# Designing a minibinder for a Chelatococcus transposase HTH domain

The surface this binder covers is mostly one face of a long helix, lined with leucines and small residues and bordered by a few polar groups. It belongs to a transposase IS30-like HTH domain-containing protein from Chelatococcus, and the sequence here may be just one domain. The binder has 88 residues and three helices.

Target sequence: MRVPSRRLTDADAAIIKALMREGWLQSDIASLMGCNSGRIAEIASGSKFSDIAAADLHTADGASRLARLQVDWTLRIGRQLSAALRPSGTFF

Starting binder: MSKIEKAFFRMHRIMKEFLEKFPDAPNEEKAELYKEMAELFEEMEEVFKENSSSFSDDNETIEEALRFFRNQAKTYRKEYERYAKKEQ

Co-folded model of the target and the binder:
């Protein structure tokens, strides 16, 4: 079981739906978003955020939001990798 | 600082530059920014593979990172190709 995820917003759901349309695996979307894959599955089934339209990742706004999520991902993974690099110290 | 740590700092810096430049870039520059991001993540996958022994007991985190880099490289390569097709 993955570590409990952060709460998703309408904007997050819009990005998630766009990534699903691009063919991303749900587990890969969950990794990017910093949440467990069950949250992605709820969106895919329509049980949550059913009224939220998919983002347009090709606009400047959509591309920038995706890149921002990728930056946040590097910070999260950097902290995990620092723990795995023991014994000498932190990564970030 | 390990090679992995140095690569992460470099990646973070380059991605911040993308965020700063992309919104106002003309379409030709947007295509080049996408290509540079694709090349970055292709390089990151290679660097992490070559230095994975630094994380010998945490295969799950390394595999997550490799999958992420591969997925980002493919995504940005596709975006670059979209612009290349439009320019023809």
């Amino acid at each position: 079981m993955r570590v409990p995820s952060r709460r998703l917003t309408d904007a997050d759901a819009a990005i998630i739906k766009a990534l699903m349309r691009e063919g991303w695996l749900q587990s890969d979307i969950a990794s990017l978003m910093g949440c467990n894959s069950g949250r992605i599955a709820e969106i895919a089934s329509g049980s949550k955020f059913s009224d939220i339209a998919a983002a347009d990742l090709h606009t400047a706004d959509g591309a920038s939001r995706l890149a921002r999520l990728q930056v946040d991902w590097t910070l999260r993974i950097g902290r995990q990798l620092s723990a795995a690099l023991r014994p000498s110290g932190t990564f970030f | 600082m390990s090679k992995i740590e140095k690569a992460f700092f470099r990646m973070h810096r380059i991605m911040k530059e993308f965020l700063e430049k992309f919104p106002d870039a003309p379409n030709e520059e947007k295509a080049e920014l996408y290509k540079e991001m694709a090349e970055l993540f292709e390089e990151m996958e290679e660097v992490f593979k070559e230095n994975s022994s630094s994380f010998s007991d945490d295969n799950e985190t390394i595999e997550e990172a490799l999958r992420f880099f591969r997925n980002q490289a493919k995504t940005y390569r596709k975006e670059y190709e979209r612009y290349a097709k439009k320019e023809q």

All structures here are computed, and every verdict on binding is a prediction from a modelled interface, with nothing measured. Each design is made from the best design so far and compared with it.

## Phe18Tyr + Phe55Met

What happens when Phe18Tyr in the binder's first helix accompanies Phe55Met in a loop? The design ranks far lower. Originally, Phe18 rests against the target's Ala67, while Phe55 covers the target's Leu81, Ala84 and Leu85. The variant has no reliable docking arrangement, so its contacts are unknown, and either change could be responsible.

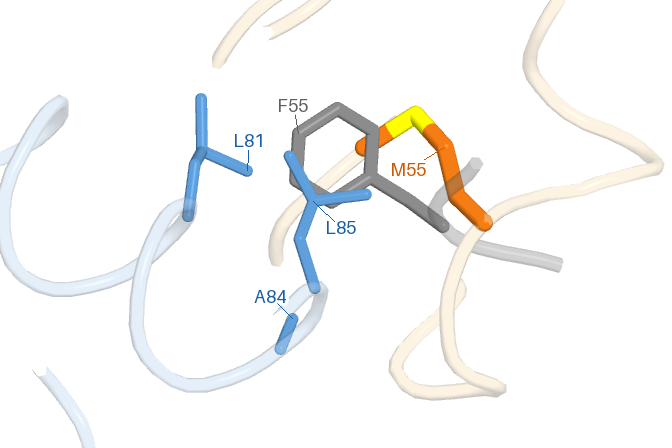
Phe55Met beside the target's Leu81, Ala84 and Leu85, with the old side chain gray, the new one orange and target residues blue. In every panel, a dashed line is a polar contact in that particular model; the description keeps to bonds found in a majority of the models.

## Glu5Lys + Arg67Gly

How does the binder respond to Glu5Lys + Arg67Gly? It is predicted to bind far worse, and its placement becomes uncertain. Its Glu5 only grazes the target's Leu85, but its Arg67 forms a salt bridge with the target's Asp28. Glycine cannot make that bridge and tends to loosen helices, though the charge reversal at position 5 may also matter.

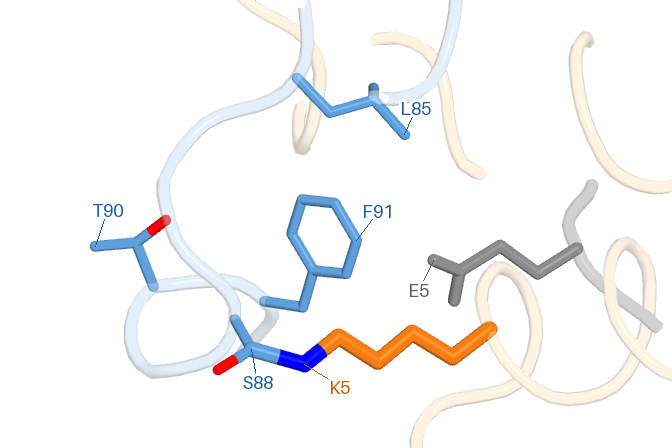
Glu5Lys with the target's Leu85, Ser88, Thr90 and Phe91.

## His12Ser

Can the smaller serine stand in for the binder's His12? The modelled interface deteriorates sharply. Histidine makes only glancing contact with the target's Thr74 and Leu75, and the serine version cannot be placed with confidence. Serine is a poorer helix former, but the contacts alone do not explain the drop.

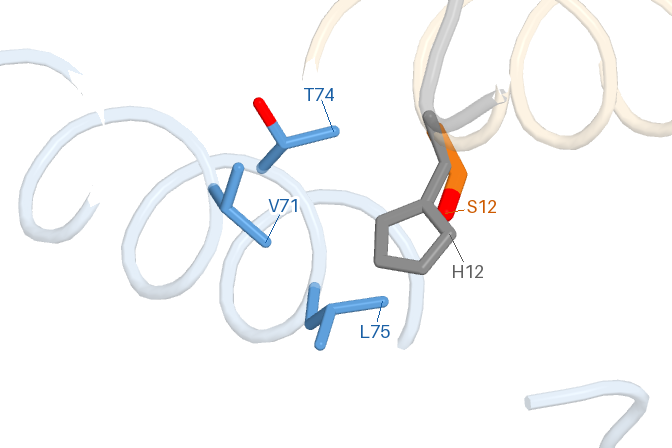
His12Ser with the target's Val71, Thr74 and Leu75.

## Glu5His

What about histidine in place of the binder's Glu5? This design ranks far lower and lacks a trustworthy pose. The change removes a negative charge near the start of the first helix, but the glutamate's faint contact with the target's Leu85 offers no clear explanation.

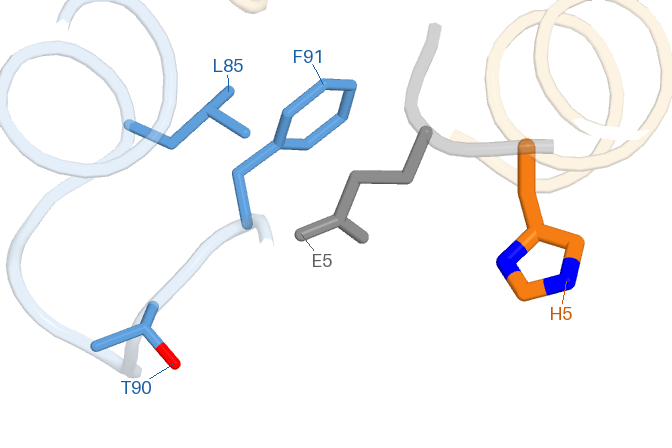
Glu5His, laid onto the earlier design's pose, with the target's Leu85, Thr90 and Phe91.

## Phe55Met

What does Phe55Met do on its own? It is predicted to destabilize the complex greatly, leaving no dependable binding arrangement. Methionine is hydrophobic, but its flexible chain may be a poor substitute for a flat ring over the target's Leu81, Ala84 and Leu85. This change alone could account for the earlier paired result, so the effect of Phe18Tyr remains unknown.

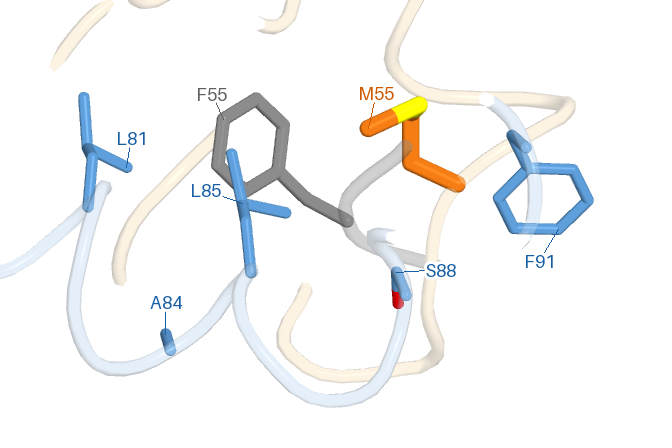
Phe55Met with the target's Leu81, Ala84, Leu85, Ser88 and Phe91.

## Phe8Ile

How does Phe8Ile, in the binder's first helix, compare? The design is predicted to bind far better. Phenylalanine touches the target's Gly78, Leu81 and Phe91, and isoleucine keeps Gly78 and Leu81. One turn along, the binder's His12 now settles against the target's Leu75 and Gly78.

Glycine has no side chain, so a neighbouring helix can approach closely there, and the more compact isoleucine may allow a snugger fit. The gain comes despite lost hydrogen bonds from the binder's Gln72 and Glu79 to the target's Gln70 and His58, respectively. Phe8Ile is carried forward.

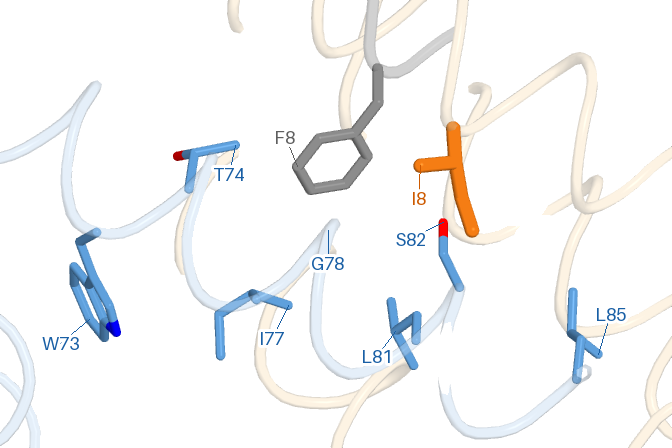
Phe8Ile with the target's Trp73, Thr74, Ile77, Gly78, Leu81, Ser82 and Leu85.

## Pro23Met + Gln72Asn

Where does Pro23Met + Gln72Asn leave the binder? It ranks far below the best design so far. Pro23 only brushes the target's Ser64, whereas methionine lies against the target's Ala60. Gln72 rests on the target's Trp73, whereas asparagine meets the target's Trp24 and hydrogen bonds to its Gln70.

The binder's Asn71 and Tyr76 also gain hydrogen bonds, to the target's Asp28 and Gln70. These additions do not explain the decline, and neither change can be singled out.

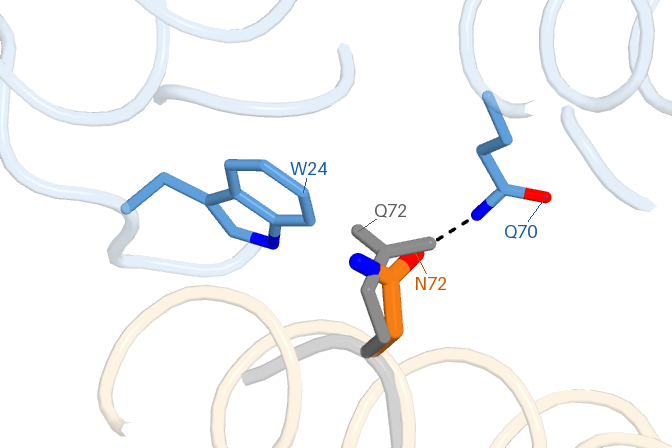
Gln72Asn with the target's Trp24 and Gln70, the old binder laid onto the new pose.

## Ile8Tyr

Does tyrosine suit the binder's position 8? The modelled interface deteriorates greatly, and the docking becomes unreliable. Isoleucine sits against the target's Gly78 and Leu81. Tyrosine probably brings too much bulk there, along with a hydroxyl that is costly to bury.

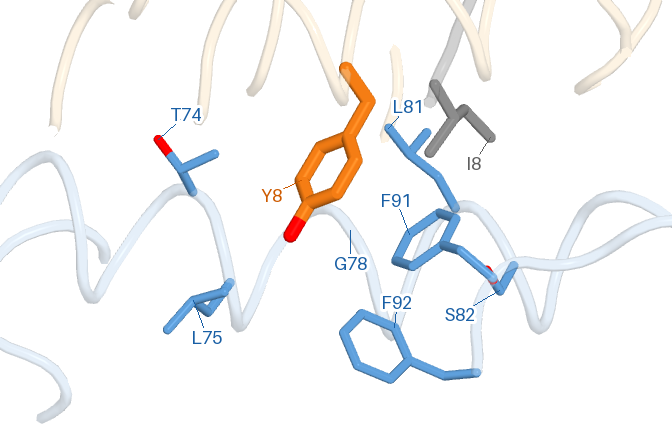
Ile8Tyr with the target's Thr74, Leu75, Gly78, Leu81, Ser82, Phe91 and Phe92.

## Phe68Val

What follows from Phe68Val in the binder's third helix? The design is predicted to bind worse. The ring lies across the target's Trp73, Thr74 and Ile77, while valine contacts its Trp24 and Trp73 in a shifted pose. The binder's His12 gains a hydrogen bond to the target's Thr74, but its Ile8 loses the target's Leu81 and its Leu19 loses the target's Val71. Valine may be too short to hold the original alignment.

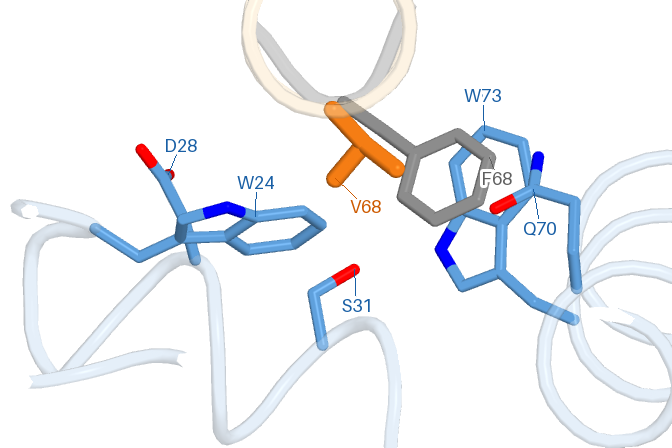
Phe68Val with the target's Trp24, Asp28, Ser31, Gln70 and Trp73, the old binder laid onto the new pose.

## Ile8Ala

How does alanine fare in place of the binder's Ile8? It ranks far lower, with no convincing placement on the target. A lone methyl group probably cannot fill the space over the target's Gly78 and Leu81. Together with the aromatic variants, this suggests a preference for intermediate size.

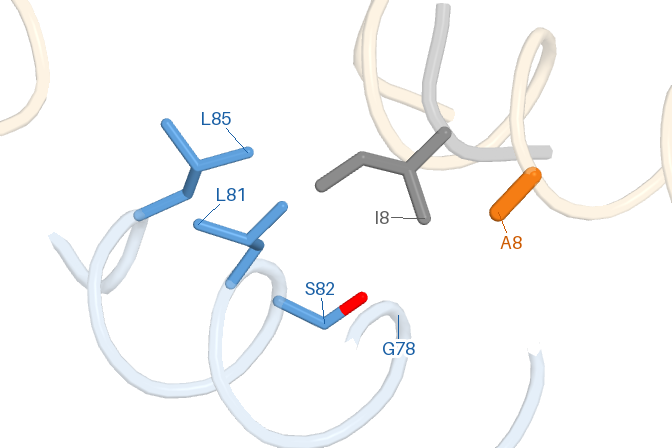
Ile8Ala with the target's Gly78, Leu81, Ser82 and Leu85.

## Ala65Gln + Lys86Ser

What is the effect of Ala65Gln + Lys86Ser, both in the binder's third helix? The pair is predicted to destabilize the complex severely, and the pose is left in doubt. Ala65 nestles against the target's Leu81, while Lys86 hardly reaches the target's His58. A long polar glutamine could crowd the leucine, although its role is not isolated here.

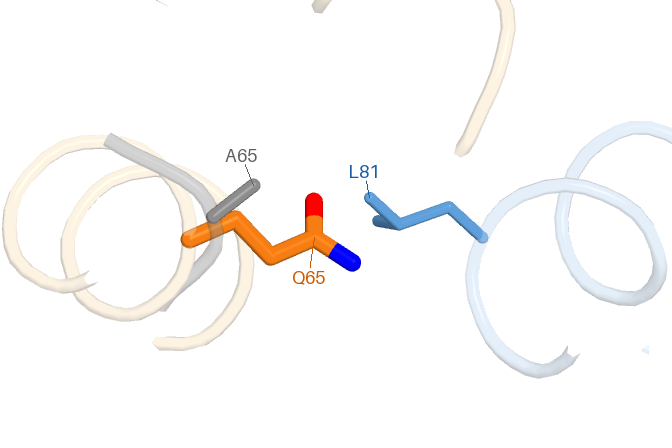
Ala65Gln, laid onto the earlier design's pose, with the target's Leu81.

## Phe68Ile

Can isoleucine take over from the binder's Phe68? The modelled interface deteriorates. The pose shifts, and the new side chain meets the target's Trp24, Asp28 and Trp73, giving up Thr74 and Ile77. The binder's Ser56 gains a backbone hydrogen bond with the target's Ala84, but its His12 leaves the target's Gly78. Like valine, isoleucine seems unable to match the ring's reach.

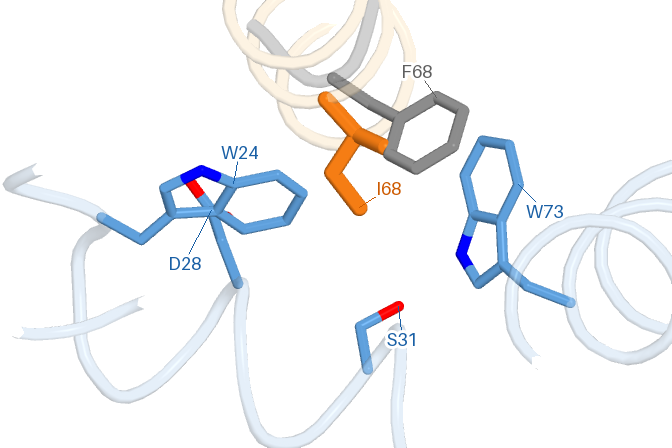
Phe68Ile with the target's Trp24, Asp28, Ser31 and Trp73, the old binder laid onto the new pose.

## Tyr76Glu

What if the binder's Tyr76 becomes glutamate? The design is predicted to bind far worse. Both side chains only skim the target's Gln70, so the contacts do not account for the result. The added charge or lost support within the binder might contribute.

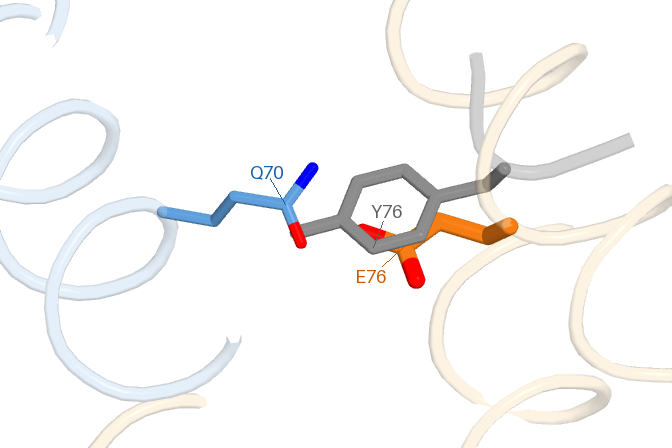
Tyr76Glu with the target's Gln70.

## Phe55Ile

How does the binder's loop take Phe55Ile? The design falls far down the ranking and cannot be docked reliably. As with methionine, hydrophobic character alone appears insufficient to replace a broad ring spanning the target's Leu81, Ala84 and Leu85.

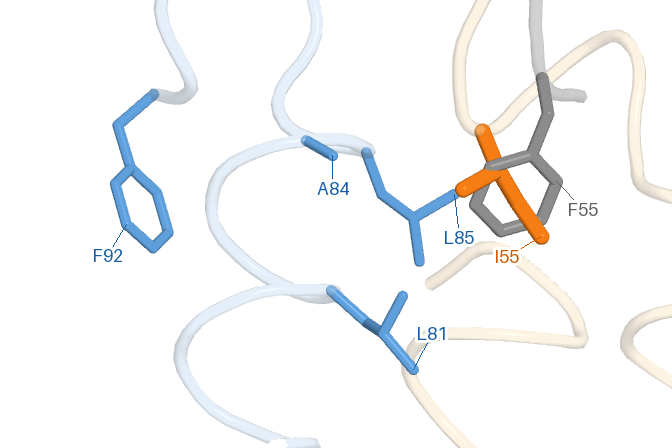
Phe55Ile with the target's Leu81, Ala84, Leu85 and Phe92.

## Ile8Gln + Asn71Glu

What comes of giving the binder Ile8Gln + Asn71Glu? Predicted binding is far worse, and no credible pose emerges. Glutamine puts a polar group where isoleucine covers the target's Gly78 and Leu81. Asn71 only just touches the target's Asp28, which could repel a glutamate. Either change, or both, may be the cause.

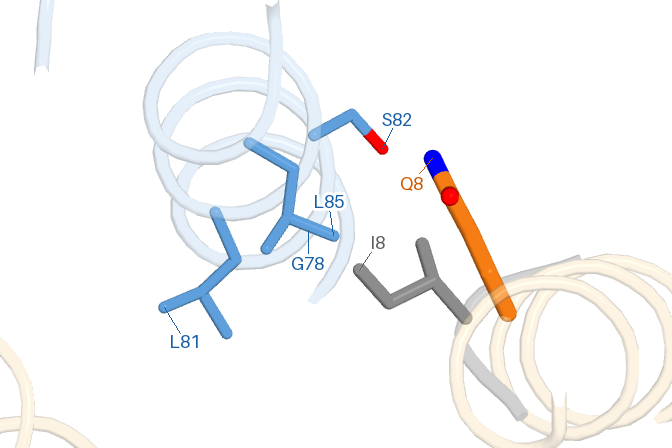
Ile8Gln, laid onto the earlier design's pose, with the target's Gly78, Leu81, Ser82 and Leu85.

## Thr61Ile + Arg82His

How does Thr61Ile + Arg82His play out in the binder's third helix? The modelled interface improves. Threonine merely grazes the target's Leu81 and Ala84, whereas isoleucine sits firmly on Leu81. Histidine stays against the target's His58 but gives up arginine's hydrogen bond to it and a salt bridge with the target's Glu22.

The binder's Glu79 regains its hydrogen bond to the target's His58, and its Tyr83 joins in against that residue, while its Phe69 leaves the target's Leu81. Better nonpolar packing at position 61 is a plausible reason for the gain, but neither change is tested alone. Both are kept.

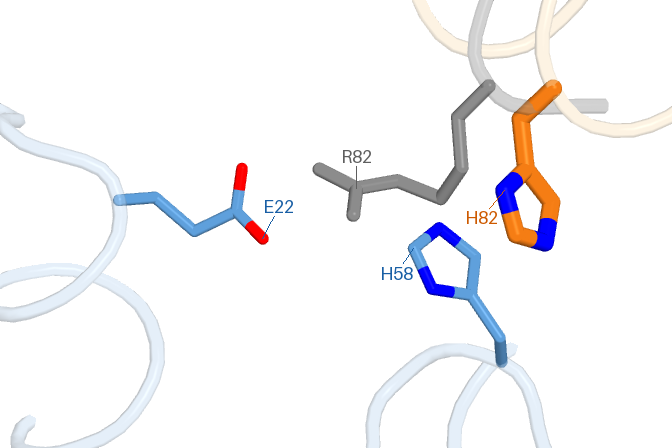
Arg82His with the target's Glu22 and His58.

## What this target wants from a binder

The best design overall carries Phe8Ile + Thr61Ile + Arg82His. It ranks far above the start and has a confidently predicted interface.

Final binder: MSKIEKAIFRMHRIMKEFLEKFPDAPNEEKAELYKEMAELFEEMEEVFKENSSSFSDDNEIIEEALRFFRNQAKTYRKEYEHYAKKEQ

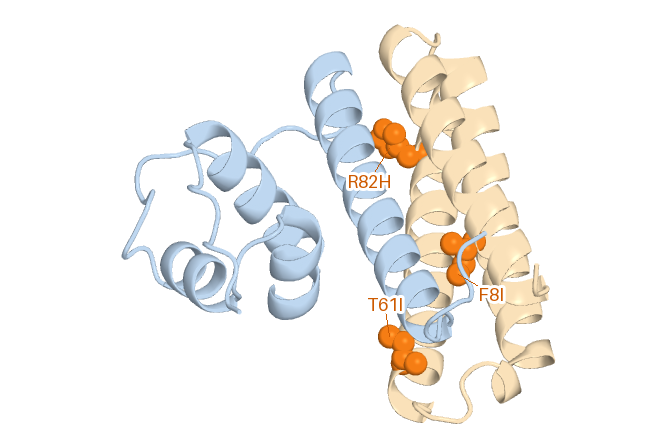
The whole final complex, with the target pale blue, the binder pale orange and side chains that differ from the start as orange spheres.

The predictions favor close, largely nonpolar coverage of the target's long helix. The binder's Ile8, Phe48, Phe55, Ile61 and Ala65 surround the target's Leu81, while its Met11, His12, Met15, Phe18, Leu19 and Phe22 follow the helix back toward the target's Ala63. At the polar edge, the binder's Lys78 pairs with the target's Glu22, and its Glu79, His82 and Tyr83 gather around the target's His58.

Shape appears to matter most clearly at three binder positions. Position 8 favors a medium-sized branched hydrophobic residue over a ring or alanine. Positions 55 and 68 both favor phenylalanine over the non-aromatic replacements tried.

The predictions also argue against Glu5His, His12Ser and Tyr76Glu, even though the original residues make only light contact when changed. Paired results suggest, less firmly, avoiding polar side chains near the target's Leu81 and negative charge near its Asp28. Extra hydrogen bonds alone do not guarantee a higher rank on this surface.